# Side-chain swaps in a nanobody directed at a DUF1573 domain-containing protein

The target was a DUF1573 domain-containing protein from Cytophagales, possibly a single domain of it: MKQVMKKSLIAVLCSLCTVSFAQQKQPFSTCSAAFIDSKMIVNLFQPTGQCRLSPKASGELTVKTIALSSTESKPLNKIPFTVAIRDKATNTLHMYSRKPMCQIPVQRVLANCKKGDNIVLLTVSNRYALPHNEILVK

The starting binder was a nanobody (VHH): QVQLVESGGGLVQPGGSLRLSCAASGFTFSEDMMIWVRQAPGKGPEWIAYIMYSYIYFRDDSTKGRFTISRDNAKNTLYLQMTSLKPEDTALYYCAREGSIEEGETYRGPGTQVTVSS

In silico complex, binder last:
Amino acid sequence: MKQVMKKSLIAVLCSLCTVSFAQQKQPFSTCSAAFIDSKMIVNLFQPTGQCRLSPKASGELTVKTIALSSTESKPLNKIPFTVAIRDKATNTLHMYSRKPMCQIPVQRVLANCKKGDNIVLLTVSNRYALPHNEILVK
Amino acid sequence: QVQLVESGGGLVQPGGSLRLSCAASGFTFSEDMMIWVRQAPGKGPEWIAYIMYSYIYFRDDSTKGRFTISRDNAKNTLYLQMTSLKPEDTALYYCAREGSIEEGETYRGPGTQVTVSS
């Protein structure tokens, strides 16, 4: 909110060097990405980027908003998400938990996966885009 | 407790359209993954589509272009809009609330019959 616009201090700043940030109070989805600890899972933050994890991977799985102006995106804030597993053989989605979370030890999710399954991350709010939301278990 | 009741089935000609509804009660509808499933005579159940938050998944492309899944959280109602219906779409259609690995229980409704025939 807010107002307020006011605020505008933000819009003025965009006019000098950060027009790409266009402090147009974000009326669109904010981008996010999945992380293990501090490392982004997608190999390249582009439409063709791929998310893959070993079944033996460990660490804290999170989804974080990212800065839009960087070719190498910077994590900002954790956001809530849920986890599902897509079974390779049947293409069936199985919810890991109905309750949203802000982090989970990835090994707990992986213990329920087979090679070829996908971990599917679902952001609670459609305010946040998660373009690389599926992680292949290799 | 958890109840799911489907409606909107019936007899329709090939090429026709139907809109199925699933009225839900006994749980927080807006937070759960909901599923449409169909079962043709003599066959096992076949999931059609999932909806969770704003995410929608279809089993295959054969239904993706003809069927639309949606939900109205204010009315606790799940919908399946079917168009360009074919005889092979004849089945009992039911909605389900998917259980989770942590919580276990899946609930389904009794279903509504869709028959596509001349």

The site comprised target strand residues, including T82, L93, M95 and L122, and the target loops around R98 and N126. The binder's second complementarity-determining region (CDR2) lay across the strands, CDR3 ran along target H94 to R98, and CDR1 touched target L93, M95 and R98.

Numbering is sequential along each chain rather than following an antibody scheme, and residues not labelled as the target's belong to the binder. Nothing was measured in a laboratory: every structure and outcome was predicted. Each candidate was made from, and compared with, the best design so far, called the reference.

## 1. S54R

S54 in CDR2 only grazed target N126. With arginine swapped in, the nanobody ended up a stronger predicted binder and became the reference. R54 packed against target N126 and hydrogen-bonded to the side chain of target T123 and the backbone of target T123 and S125. Its length probably let it engage a loop that serine could hardly reach.

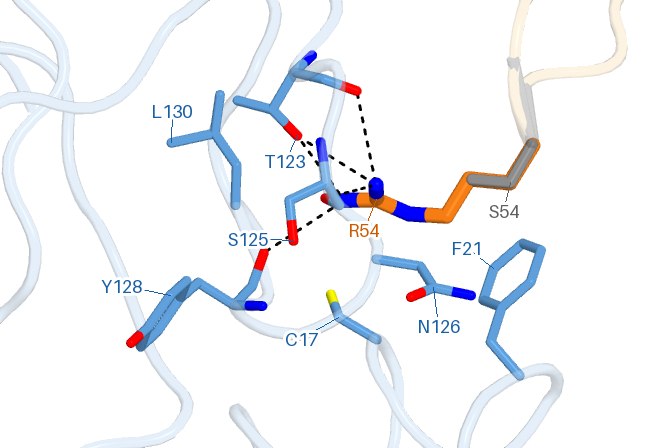
S54R near target T123, S125 and N126, with the old side chain gray, the new one orange and target residues blue. Throughout, dashed lines are the polar contacts of just the one model drawn; a bond that most other predictions lack is treated as absent in the text.

## 2. T28N

T28 in CDR1 had no stable contact with the target. With T28N introduced, predicted affinity held steady, and the reference was kept. N28 made no lasting contact either, which probably explains the indifference, although framework W47 lost a hydrogen bond to target T92.

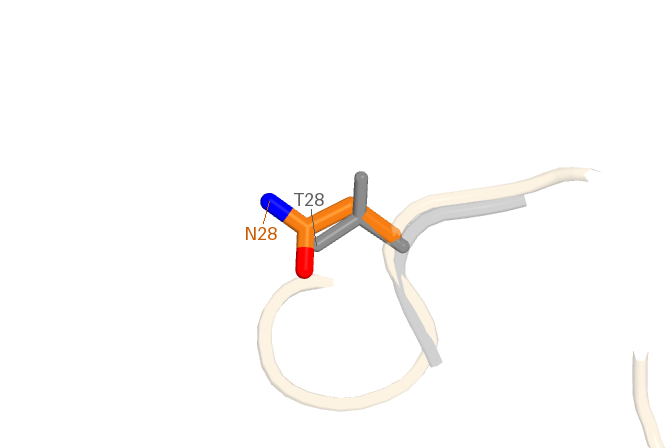
T28N, with no target residue close enough to be drawn.

## 3. R54F and E98D

R54 hydrogen-bonded to target T123 and S125, while E98 in CDR3 only brushed target L93 to M95 and R98. The modelled interface for the pair was better than that of the reference, and both swaps were carried forward. F54 traded the hydrogen bonds for packing against target S125 and N126. D98 lay against target M95 and bonded to its backbone, and M33 gained contact with target H94. The shorter acid may have fitted the strand better, but the two effects were not separated here.

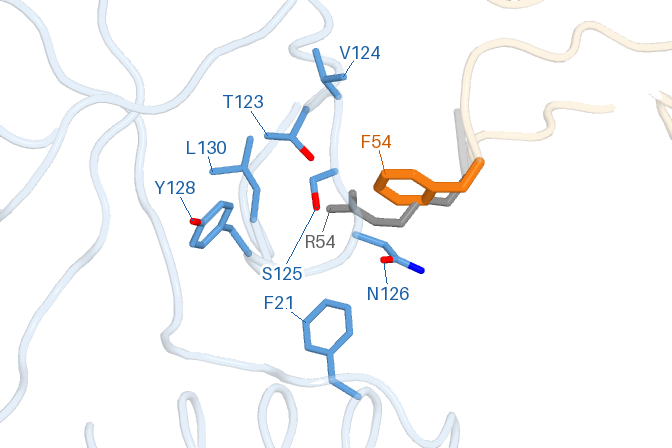
R54F beside target T123, V124, S125 and N126.

## 4. Y50F and F54W

Y50 in CDR2 rested on target L93 and hydrogen-bonded to its backbone, and F54 lay against target S125 and N126. The swaps gave a weaker predicted binder and were dropped. W54 added backbone bonds to target T123 and S125, but F50, lacking a hydroxyl, lost its bond, and M33 left target L93 and H94. The losses around target L93 may have outweighed the gains.

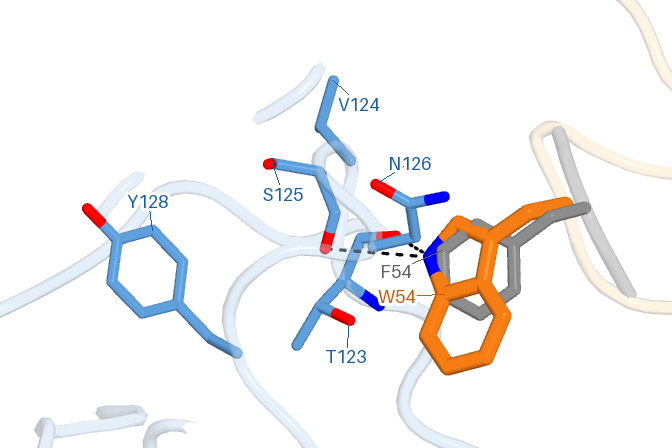
F54W near target T123 to N126.

## 5. M33W, D98N and I101V

M33 in CDR1 covered target L93 to M95, and D98 bonded to target M95. I101 in CDR3 paired backbone to backbone with target M95 and Y96 and touched target Y96 and N112. With these swaps, predicted affinity fell sharply, and the reference stood. The binder could not be placed reliably, so no contacts explain the loss, though crowding by tryptophan is one possibility.

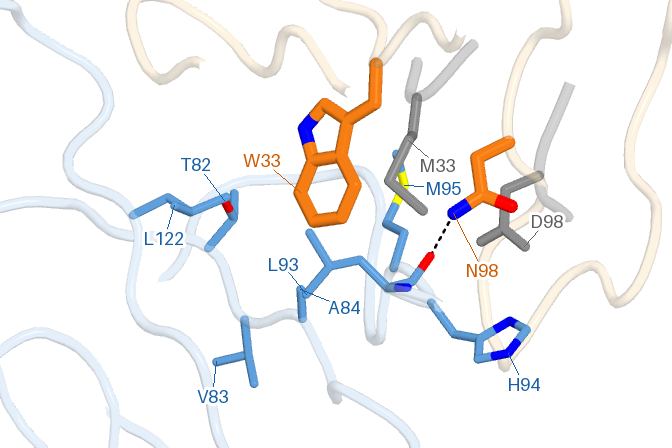
M33W and D98N with target L93, H94, M95 and L122.

## 6. M33Y and Y53R

M33 lay over target L93 to M95, and Y53 in CDR2 spanned target T82 and L122 to V124. The modelled interface for this candidate was far worse than that of the reference, which was retained. Y33 touched only target M95, R53 touched only target V124, and D98 lost its bond to target M95. Reduced packing at either swapped position could account for the decline.

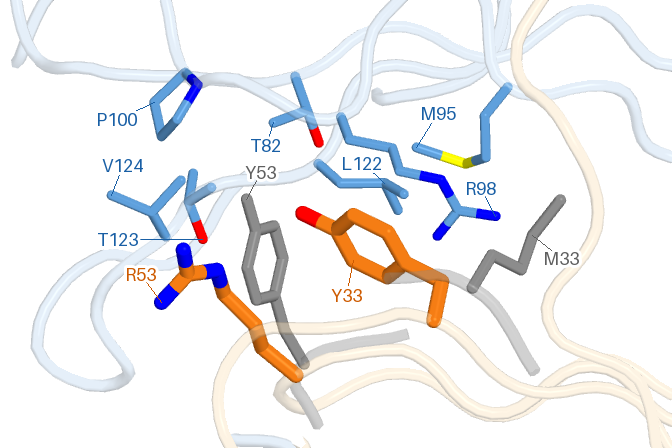
Y53R and M33Y near target T82, M95, L122 and V124.

## 7. D98N

D98 sat against target M95 and hydrogen-bonded to its backbone. Swapping in asparagine alone produced a stronger predicted binder, the new reference. N98 bonded instead to the backbone of target L93, and its own backbone bonded to target R98. Y57 gained contact with target R86, while M33 left target H94 and E102 lost its salt bridge to target R108. A small neutral amide probably suited this strand because, unlike a carboxylate, it can donate a hydrogen bond and is relatively easy to bury.

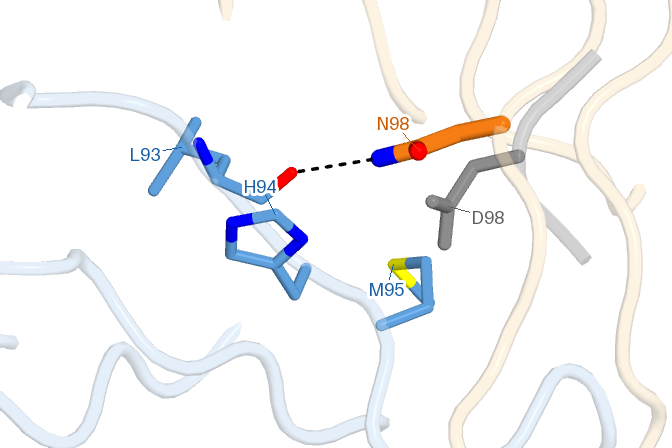
D98N beside target L93, H94 and M95.

## 8. F29I, F54R and E103D

F29 in CDR1 made no persistent contact, F54 rested on target S125 and N126, and E103 in CDR3 formed a salt bridge with target R98. With all three swaps introduced, predicted affinity rose, and this candidate became the reference. R54 recovered its hydrogen bonds and N98 gained packing against target M95, whereas I29 stayed off the interface and D103 gave up the salt bridge. The gain could not be assigned to one swap, but that bridge appeared dispensable.

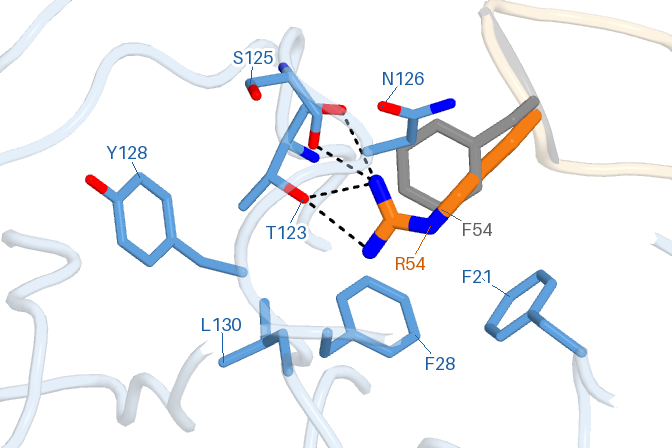
F54R near target T123, S125 and N126.

## 9. N98H and I101Y

N98 bonded to the backbone of target L93 and touched target M95, while I101 paired with the backbone of target M95 and Y96. The predicted interface was far worse than that of the reference, and neither swap was kept. H98 retained the bond but lost the packing. Y101 reached target I85 and H94 but lost the backbone bond to target Y96. The larger rings may have disturbed the close fit of CDR3 along the target backbone.

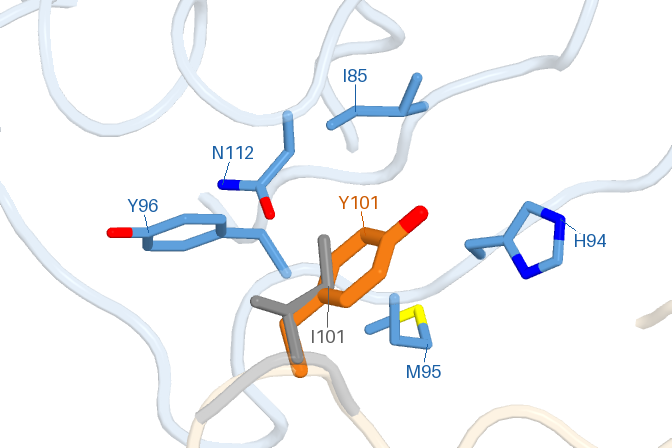
I101Y among target I85, H94, M95, Y96 and N112.

## 10. R54F, Y57W and G99P

R54 bonded to target T123 and S125, Y57 in CDR2 lay against target R86, L93 and L122, and G99 in CDR3 skimmed target M95. This candidate ended up a weaker predicted binder and was set aside. F54 lacked arginine's hydrogen bonds, W57 lost target R86, and P99 remained marginal. W47 and M52 also lost contact with target T92 and T82, respectively, suggesting a shift in how the binder sat.

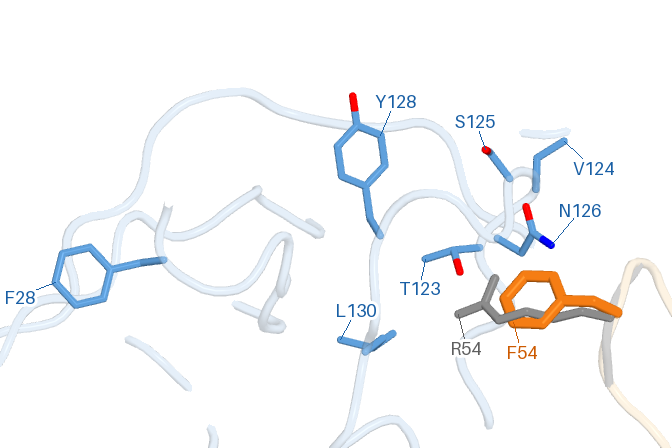
R54F with target T123 to N126 and Y128.

## 11. D32P, Y55S and Y57F

D32 in CDR1 formed a salt bridge with target R98. Y55 in CDR2 rested on target L122 and hydrogen-bonded to target T123, and Y57 touched target R86, L93 and L122. With these swaps, computed affinity fell steeply, leaving the reference unchanged. No dependable binding arrangement emerged. Removing a charge, a ring and a hydroxyl together may have cost too many anchors.

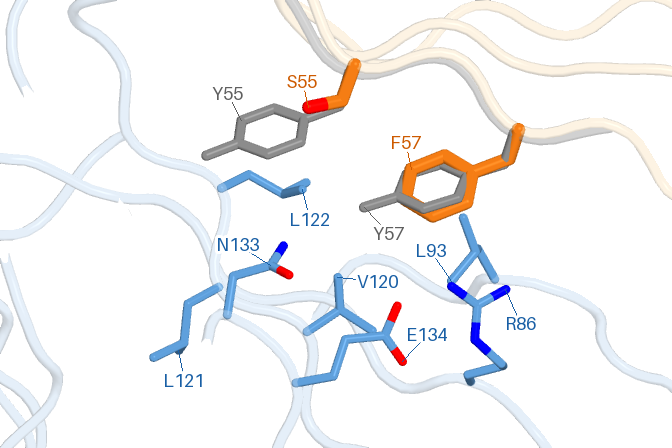
Y57F and Y55S laid onto the earlier design's pose, near target R86, L93 and L122.

## 12. M52Y, Y57W and G99P

M52 in CDR2 nestled among target T82, M95 and L122, Y57 met target R86, L93 and L122, and G99 grazed target M95. The modelled interface was worse than that of the reference, which stayed in place. Y52 added a hydrogen bond to target T82, but its neighbor Y53 lost target T82 and L122. As in candidate 10, W57 lost target R86 and W47 lost target T92, casting suspicion on the shared Y57W and G99P without separating them.

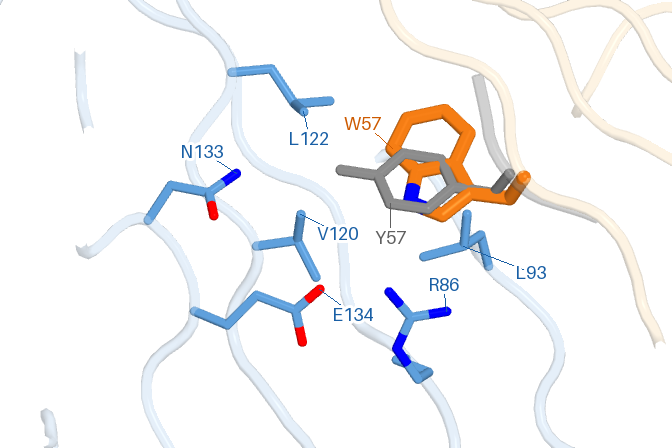
Y57W near target R86, L93, V120 and L122.

## 13. R97K and D103L

R97 in CDR3 sat near the like-charged target R98, and D103 lightly touched target S97 and R98. The swaps yielded a much weaker predicted binder and were discarded. The complex was too uncertain to interpret, and the sparse original contacts do not explain so large a loss. Either residue might have supported the shape of CDR3.

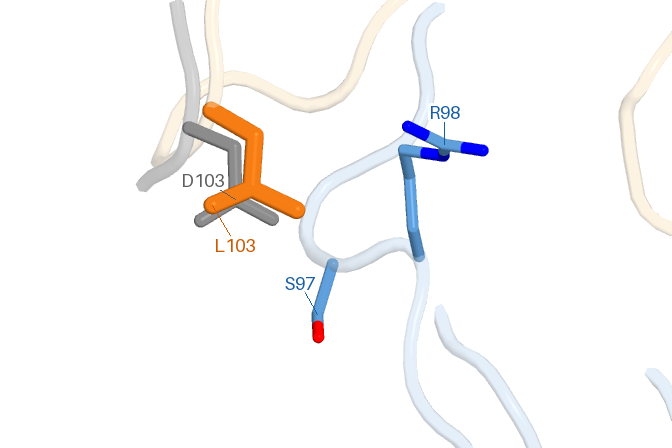
D103L beside target S97 and R98.

## 14. D32Q and Y53N

D32 paired with the charge of target R98, and Y53 covered target T82 and L122 to V124. With both replaced, predicted affinity dropped greatly, and the reference was kept. The candidate had no reliable placement on the target. Glutamine cannot form the salt bridge and asparagine lacks tyrosine's broad ring, so either swap may have been responsible.

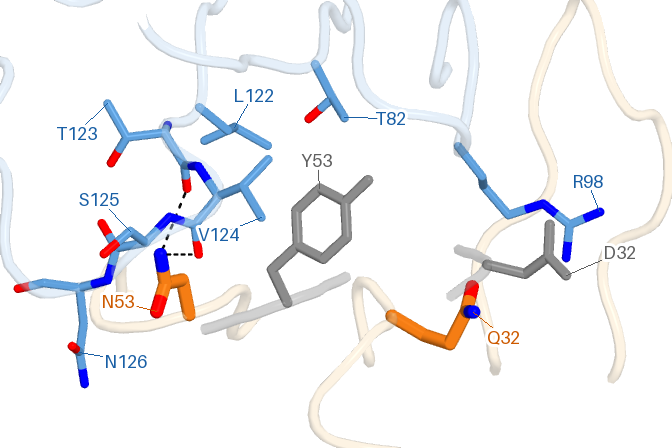
Y53N and D32Q with target T82, R98 and L122 to V124.

## 15. Y50R

Y50 lay against target L93 and bonded to its backbone. The predicted interface for Y50R was worse than that of the reference, so tyrosine stayed. R50 preserved both interactions, but M33 lost its packing against target L93 and N98 lost its bond there. Since M33 also lost that contact in the candidate carrying F50, tyrosine may have helped position nearby side chains.

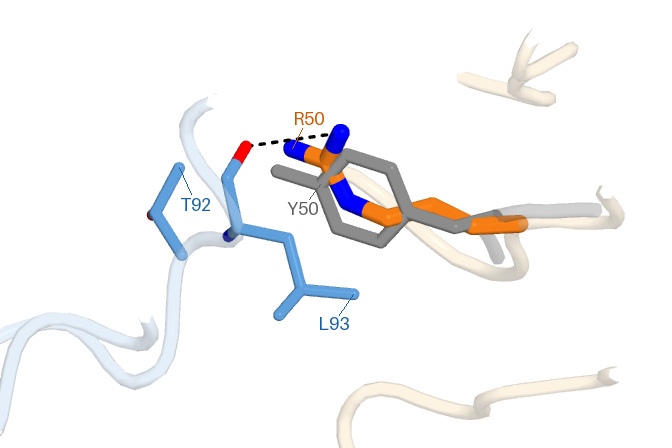
Y50R beside target T92 and L93.

## 16. R54F

R54 hydrogen-bonded to target T123 and S125 and touched target N126. With phenylalanine alone swapped in, the nanobody was predicted to bind much like the reference, which was retained. F54 packed against target S125 and N126, and Y55 gained packing against target T123, apparently offsetting the lost bonds. This suggests that the accompanying swaps drove the outcomes of candidates 3, 8 and 10.

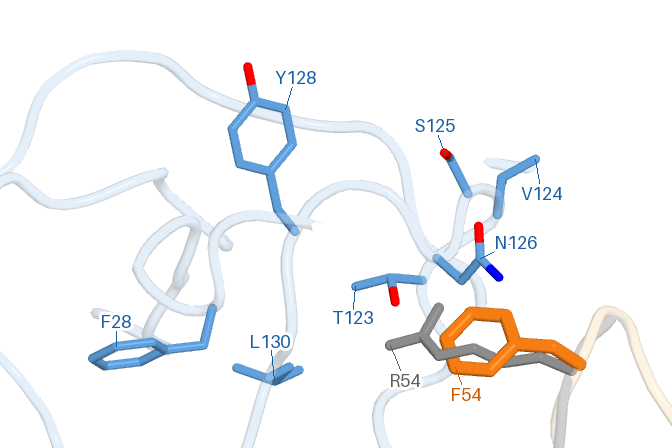
R54F near target T123, V124, S125 and N126.

## 17. R54I and E102L

R54 engaged target T123, S125 and N126. E102 in CDR3 paired with the backbone of target Y96, hydrogen-bonded to target S97 and, in this reference, formed a salt bridge with target R108. With both swaps introduced, predicted affinity held steady, and neither was adopted. I54 still touched target N126, and L102 kept its backbone bond and packing with target Y96. The lost polar interactions seemingly offered little net benefit.

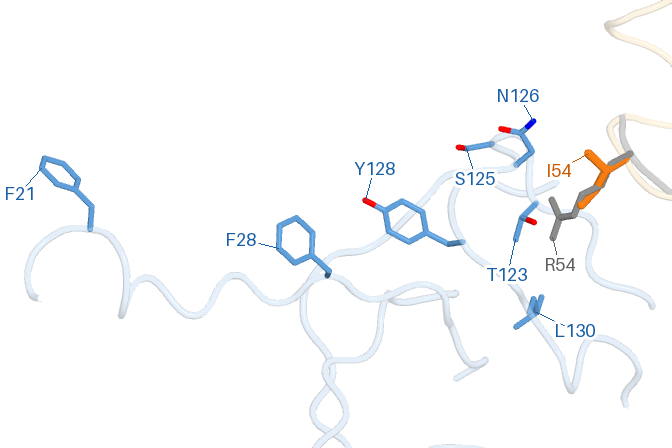
R54I near target T123, S125 and N126.

## The resulting design and the preferences of the site

Candidate 8 was the best design overall: QVQLVESGGGLVQPGGSLRLSCAASGFTISEDMMIWVRQAPGKGPEWIAYIMYRYIYFRDDSTKGRFTISRDNAKNTLYLQMTSLKPEDTALYYCARNGSIEDGETYRGPGTQVTVSS

It differed from the start by F29I, S54R, E98N and E103D. Its interface was confidently modelled and predicted to be far better than the original.

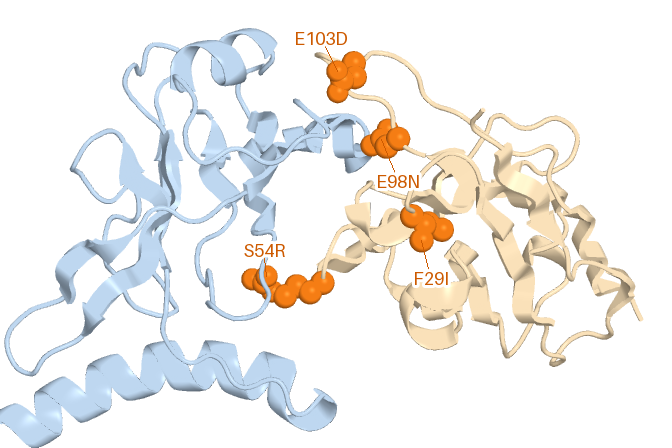
The whole final complex, with the target pale blue, the binder pale orange and the side chains that differ from the start as orange spheres.

The predictions favored a CDR2 that spread aromatic and nonpolar side chains over target T82, L93, M95 and L122: tyrosines at 50, 53, 55 and 57 and methionine at 52, supported by M33. Of these, only Y50 was changed alone, so the case for the others rests on contacts and combined swaps. The same caution applies to keeping an acid at 32 opposite target R98, and to keeping I101, whose backbone paired with target M95 and Y96.

The clearest predicted gains came from asparagine at 98, a small neutral donor facing the target backbone, and from a side chain at 54 large enough to pack against target N126. Arginine and phenylalanine served about equally there, and isoleucine was tolerated alongside leucine at 102, where backbone pairing seemed to matter more than charge.

The predictions disfavored arginine at 50, along with combinations that put bulkier rings at 33, 52, 57, 98 or 101, introduced proline at 32 or 99, removed the ring at 53 or 55, or paired R97K with D103L. Extra contacts did not rescue candidates that lost packing on the target strands or backbone pairing along CDR3.